Engineer: The target is an adhesin from Capnocytophaga: MTSSIITNRIKVNIASGSNAQSDYVTLEKGRCIGVYYLPITSYEPENAVEISLRDPQGNVIIEPVDYRDYKHKGGGYVQGMKQVNFECNNNKFQVSILSDTALTSDLKGELVLLIQRDCLCDNNPQ

The starting nanobody, numbered sequentially along its chain, is: QVQLVESGGGVVQPGRSLRLSCAASGFTLDNGFMGWYRQAPGKQRELVASIDVNMGRINYADSVKGRFTISRDNSKNTMYLQMNSLKPEDTAVYYCATLEGDQDSENGERHWGQGTQVTVSS

Analyst: All structures and binding outcomes here are computed predictions, not measurements.

Engineer: The first step is M55F/G101N/D102P/Q103D. Binder M55 rests on target R54 and P64, G101 and Q103 make backbone hydrogen bonds to the target strand around Y24, and D102 pairs with target K92. Does this set undermine what the start already does well?

Analyst: Yes, it undermines predicted binding, so the start remains the running best. The variant cannot be placed reliably. Changing three consecutive CDR3 residues may disrupt the strand pairing, but no single substitution can be blamed.

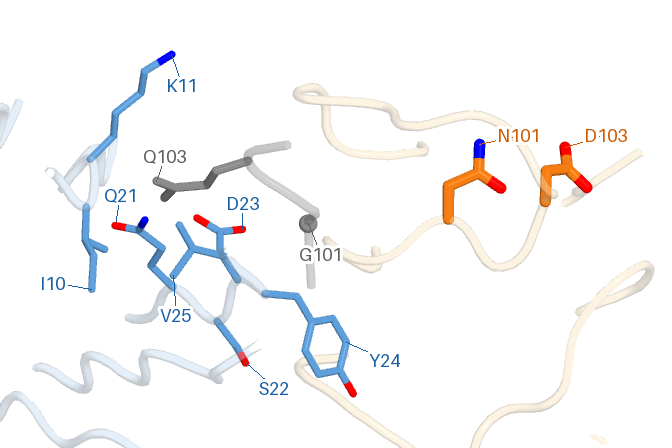
Q103D and G101N overlaid on the earlier pose near target D23, Y24 and V25, with old side chains gray, new ones orange and target residues blue. Dashes in these pictures mark polar contacts in a single prediction; only those that persist from model to model count as bonds in the text.

Engineer: Binder F33 lies against target A20, Q21, S22 and S96, M55 meets target R54 and P64, and D102 and D104 form salt bridges with target K92. Is F33Y/M55V/D102Y/D104S an upgrade or a downgrade?

Analyst: A predicted downgrade, with no dependable pose. Removing both acidic partners of target K92 could contribute, though the other substitutions cloud that reading.

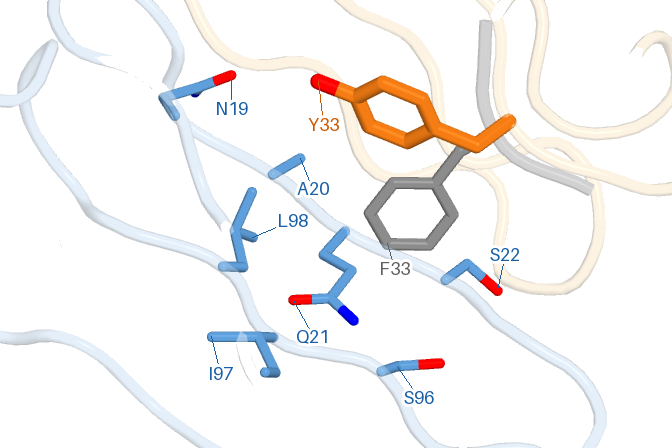
F33Y overlaid on the earlier pose, near target A20, Q21, S22 and S96.

Engineer: F33I alone changes that CDR1 ring over target A20, Q21, S22 and S96. Does it tighten or loosen the modelled complex?

Analyst: It tightens the modelled complex and is carried forward. I33 touches target A20 and S22, and binder L99 now reaches A20 too. A smaller hydrophobic side chain may let the neighbouring loop settle closer.

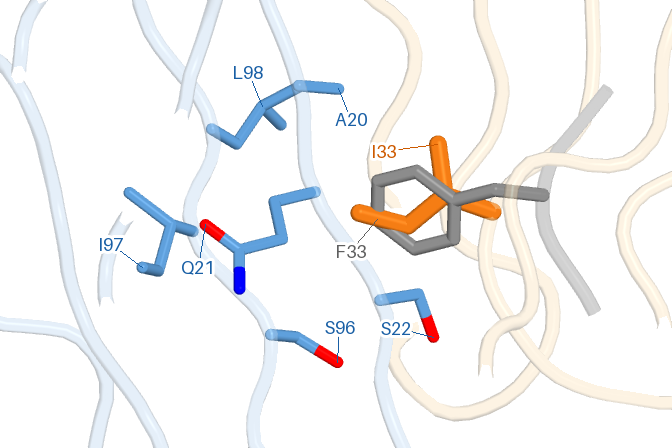
F33I beside target A20, Q21, S22 and S96.

Engineer: Binder G32 only grazes target S22 and Q94. Assess whether G32I damages binding.

Analyst: It does; predicted binding suffers, and the binder's placement becomes uncertain. There may be no room for a branched side chain, or CDR1 may need a backbone shape that glycine allows.

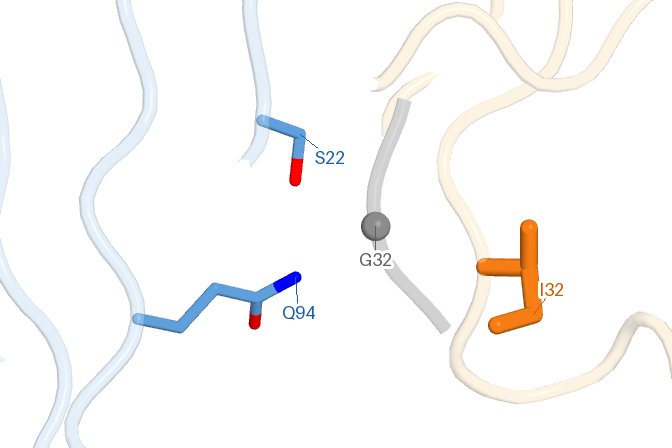
G32I overlaid on the earlier pose, near target S22 and Q94.

Engineer: Binder E100, G101 and Q103 all hydrogen-bond to target Y24, with Q103 also reaching target K11 and D23, while D102 pairs with target K92. Should E100R/G101N/D102P/Q103G be avoided?

Analyst: Yes, predicted binding drops sharply, and no trustworthy pose emerges. Proline restricts the backbone and glycine removes the glutamine's side-chain contacts, so the CDR3 pairing plausibly fails, although the individual effects cannot be separated.

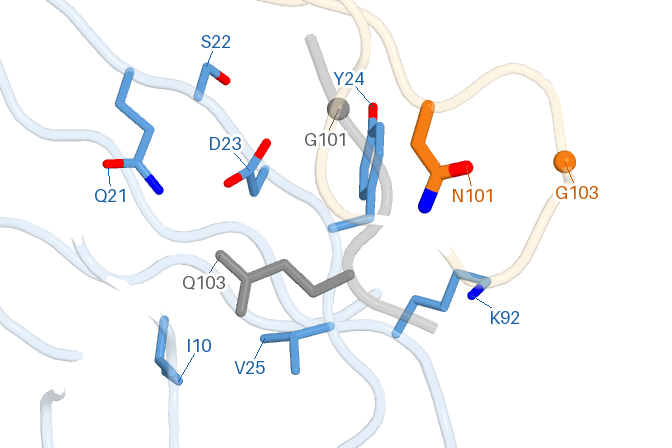
Q103G and G101N overlaid on the earlier pose, near target S22, D23, Y24 and V25.

Engineer: I'm deciding whether to order I33A, which trims the binder side chain touching target A20 and S22. Does it bind better or worse than the running best?

Analyst: Far worse in the prediction, with no settled placement. Alanine probably leaves the space underfilled. Since isoleucine also beats phenylalanine, this position seems to suit a medium-sized hydrophobic residue.

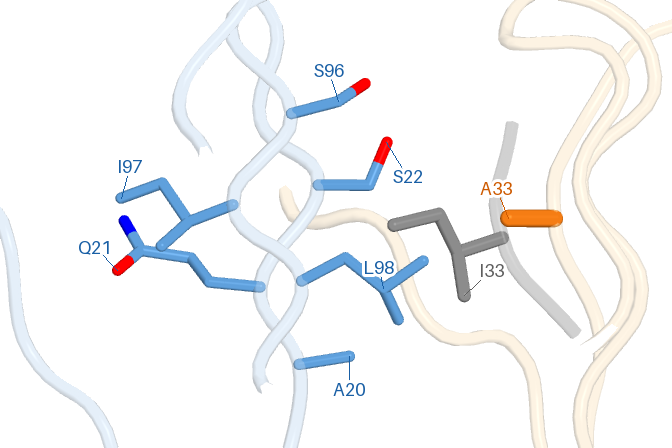
I33A overlaid on the earlier pose, near target A20, S22 and L98.

Engineer: Binder R57, in CDR2, forms a salt bridge with target E50. Does R57H undermine what the running best does well?

Analyst: Yes, it weakens predicted binding, and the new contacts are uncertain. Histidine is shorter and mostly uncharged at neutral pH, so it probably cannot maintain the bridge.

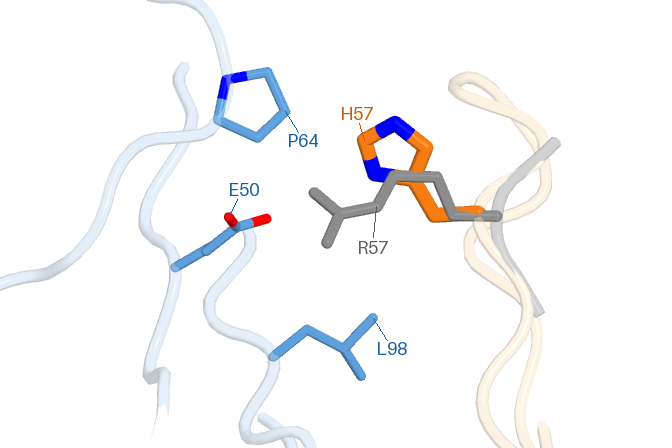
R57H beside target E50, P64 and L98.

Engineer: Binder D104 touches target V25, hydrogen-bonds to target T26 through both its backbone and side chain, and pairs with target K92. Is D104E an upgrade or a downgrade?

Analyst: Neither; it is a predicted sideways move, and D104 stays. E104 retains only a hydrogen bond to target T26. The contacts do not explain why losing the rest costs so little.

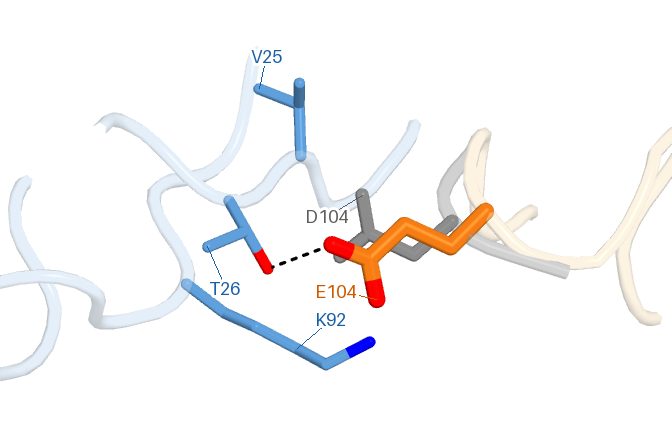
D104E beside target V25, T26 and K92.

Engineer: Binder D52, in CDR2, hardly reaches target S96. Does D52L tighten or loosen the modelled complex?

Analyst: It tightens the modelled complex and joins F33I in the running best. L52 nestles against target S96 and L98, and binder M55 gains contact with target E50 and S96. Binder S50 loses its hydrogen bond to target N19, and binder L99 lets go of target A20 and S22. Leucine likely suits the surface around target L98 better than a charged group that is costly to bury.

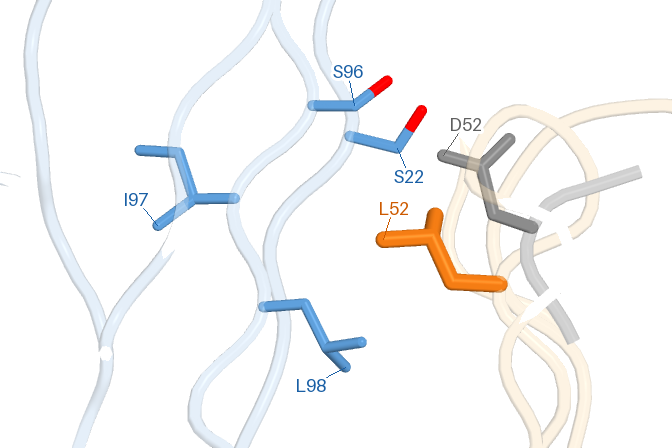
D52L beside target S96, I97 and L98.

Engineer: Binder E100 now just brushes target S22. Assess whether E100Y damages binding.

Analyst: It does; predicted binding suffers badly, with no reliable pose. So faint an original contact does not explain the loss. Perhaps CDR3 cannot accommodate the ring in this design.

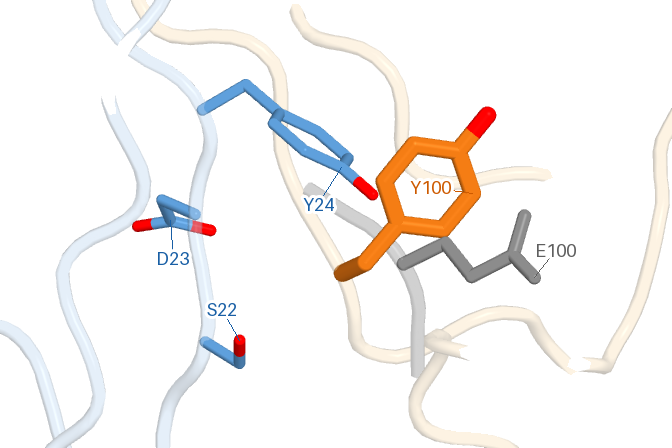
E100Y beside target S22, D23 and Y24.

Engineer: Its CDR3 neighbour L99 has no lasting contact with the target at this point. Should L99H be avoided?

Analyst: As a lone substitution, yes; predicted binding drops. H99 touches target A20 and makes a backbone hydrogen bond with target S22, but binder L52 leaves target S96 and binder N54 loses its bond to target Q94. The local gain may be outweighed by shifts elsewhere.

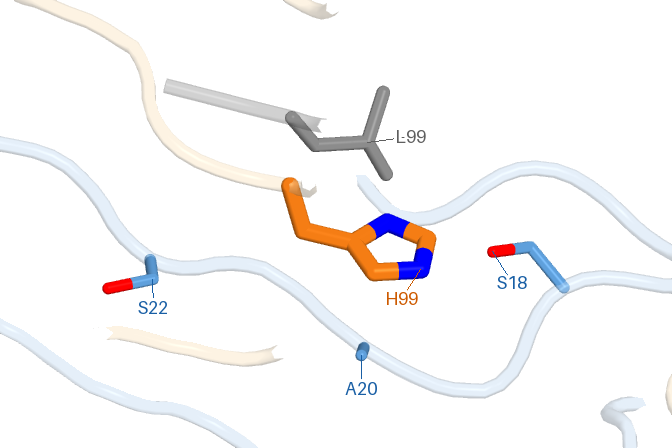
L99H beside target S18, A20 and S22.

Engineer: I'm considering ordering L52I, at the binder leucine that sits against target S96 and L98. Does it bind better or worse than the running best?

Analyst: Much worse, by prediction. I52 keeps only target L98, and although some hydrogen bonds appear elsewhere, binder N31 loses those to target Y24 and Q94. Isoleucine branches closer to the backbone, which may change how the binder sits. Hydrophobicity alone seems insufficient here.

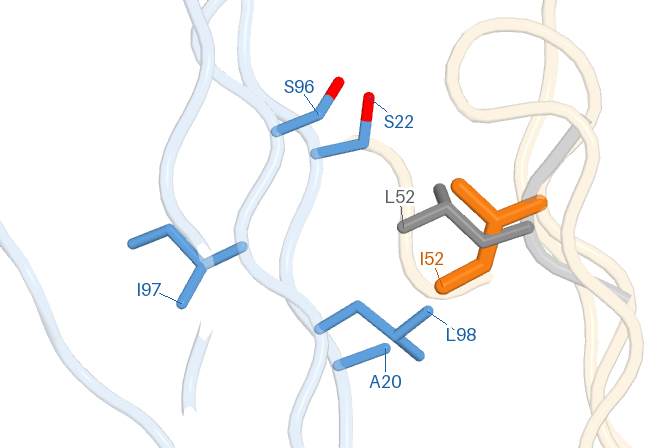
L52I beside target S22, S96 and L98.

Engineer: Binder N59 touches target N19 and hydrogen-bonds to the backbone of target S99. Binder E100 skims target S22, while binder L99 and R110 make no steady contact. Does N59V/L99H/E100Y/R110Q undermine what the running best does well?

Analyst: No, it builds on it, with a large predicted gain, and all four are carried forward. V59 lies against target L98 and D100, H99 against target A20, and Y100 against target Y24, while Q110 grazes target S18. Binder framework residue Y37 also gains a hydrogen bond to target N19. L99H and E100Y each hurt alone, so their effects apparently depend on the accompanying substitutions. This step cannot apportion the credit.

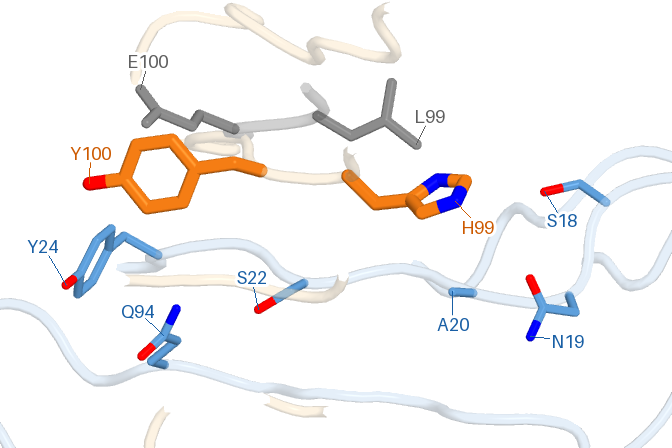
E100Y and L99H beside target A20, S22 and Y24.

Engineer: Binder G101 hydrogen-bonds through its backbone to target S22, D23 and Y24. Is G101L an upgrade or a downgrade?

Analyst: A steep predicted downgrade. L101 keeps the bonds to target D23 and Y24 and leans on D23, but the bond to target S22 disappears. Glycine probably lets CDR3 lie closer along the strand than a bulky residue can.

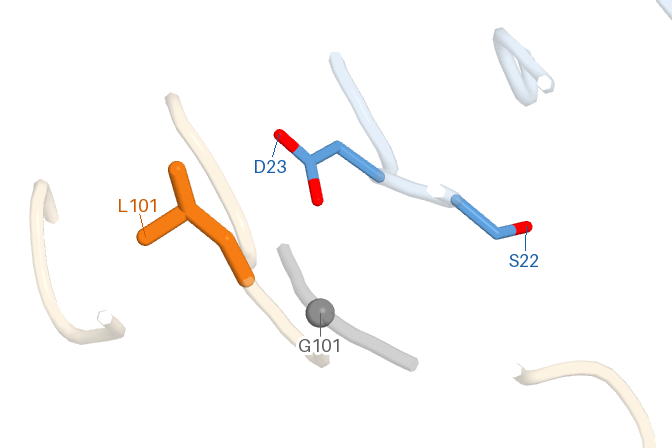
G101L beside target S22 and D23.

Engineer: Binder R57 still pairs with target E50. Does R57K tighten or loosen the modelled complex?

Analyst: Neither; modelled binding is about the same, and R57 stays. K57 preserves the salt bridge. Together with the histidine result, this suggests that a positive charge with enough reach is what matters.

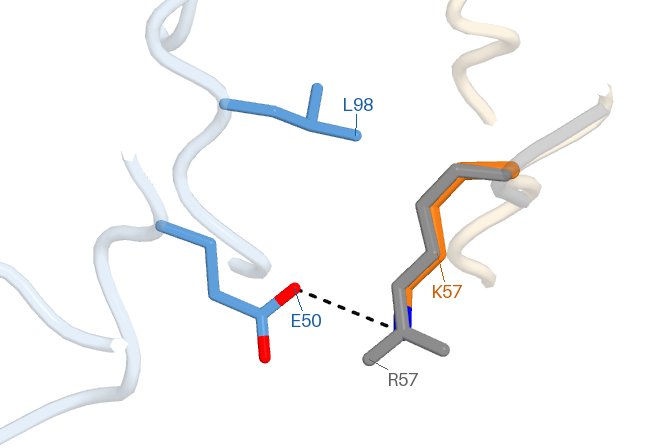
R57K beside target E50 and L98.

Engineer: Binder N31 hydrogen-bonds to target Y24 and Q94, L52 touches target S96, H99 touches target A20, and D104 engages target V25, T26 and K92. Assess whether N31L/L52T/H99W/D104H damages binding.

Analyst: It does; predicted binding suffers severely, and the variant has no credible placement. Lost hydrogen bonds, a lost charge, tryptophan's bulk or threonine's isoleucine-like branching could each contribute, but none is isolated.

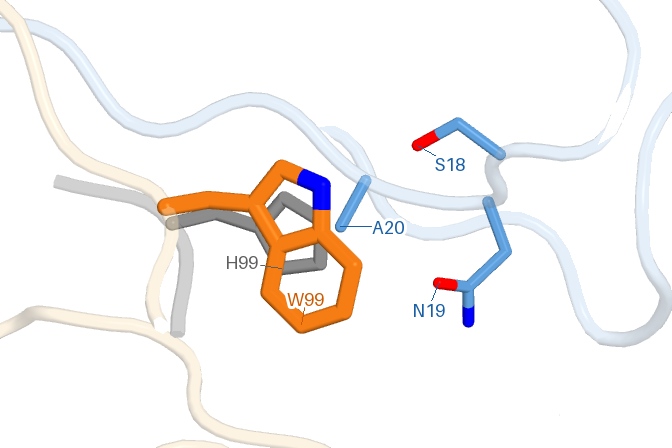
H99W beside target S18, N19 and A20.

Engineer: I'm weighing an order for V59N, which restores asparagine where the binder's CDR2 valine meets target L98 and D100. Is it better or worse than the running best?

Analyst: Far worse for predicted binding. N59 makes only glancing contact with target N19 and D100, and binder L47 loses contact with target D100 and T101. This reversal shows that valine matters in this design, probably by covering target L98 with a compact nonpolar group and helping to seat the nearby framework.

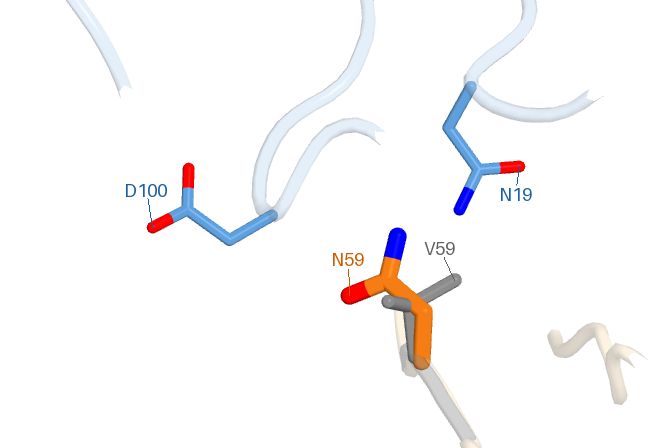
V59N near target N19 and D100, with the earlier binder overlaid on the new pose.

Engineer: Binder D102 touches target Y24 and forms a salt bridge with target K92. Does D102F undermine what the running best does well?

Analyst: Yes, it greatly undermines predicted binding. F102 still meets target Y24, but the bridge is gone, and binder N31 loses its bonds to target Y24 and Q94 while gaining one to target R54. The charge pair probably helps hold the loops in register.

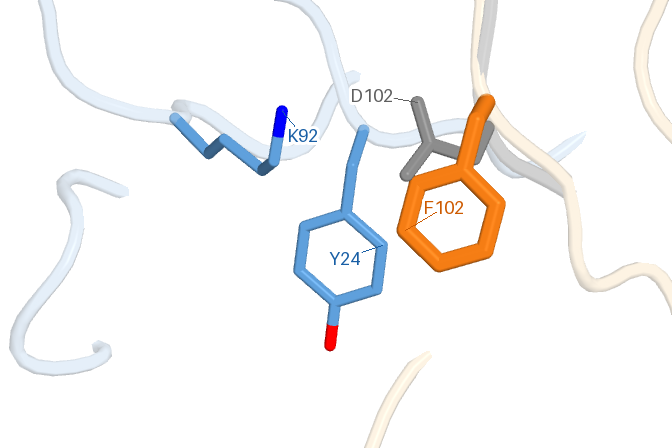
D102F beside target Y24 and K92.

Engineer: Which design is best overall?

Analyst: The one carrying F33I/D52L/N59V/L99H/E100Y/R110Q, which is predicted to bind far better than the start and has a confidently modelled interface: QVQLVESGGGVVQPGRSLRLSCAASGFTLDNGIMGWYRQAPGKQRELVASILVNMGRIVYADSVKGRFTISRDNSKNTMYLQMNSLKPEDTAVYYCATHYGDQDSENGEQHWGQGTQVTVSS

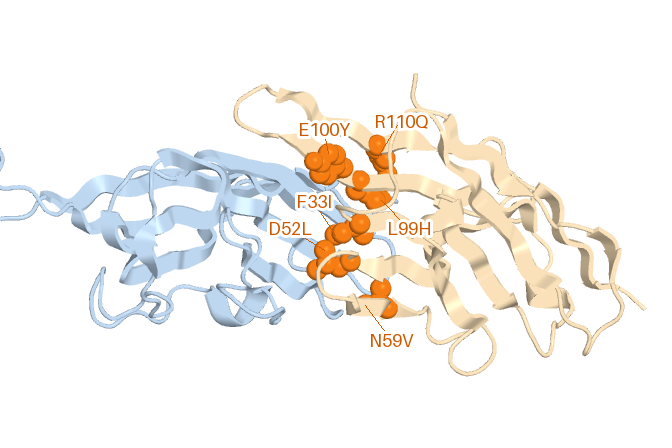
The whole final complex, with the target pale blue, the binder pale orange and side chains that differ from the start as orange spheres.

Engineer: What does this target want from a binder?

Analyst: The predictions favor a CDR3 that runs along the target strand from S22 to T26. That means glycine at binder 101 for a close backbone approach and aspartate at 102 for target K92. Binder Q103 bonds to target K11, D23 and Y24, though it is never varied alone, and position 104 accepts either acidic residue beside target T26.

Around target A20, S96 and L98, they favor nonpolar side chains of particular shapes: isoleucine at binder 33, leucine at 52 and valine at 59. Target E50 calls for arginine or lysine at binder 57. Binder H99 and Y100 cover target A20 and Y24, but are supported only as part of the combination with V59 and Q110.

On the binder, the predictions argue against bulky replacements for G32 or G101, shrinking position 33 to alanine, branching next to the backbone at 52, returning to asparagine at 59, and giving up the charge at 57 or 102.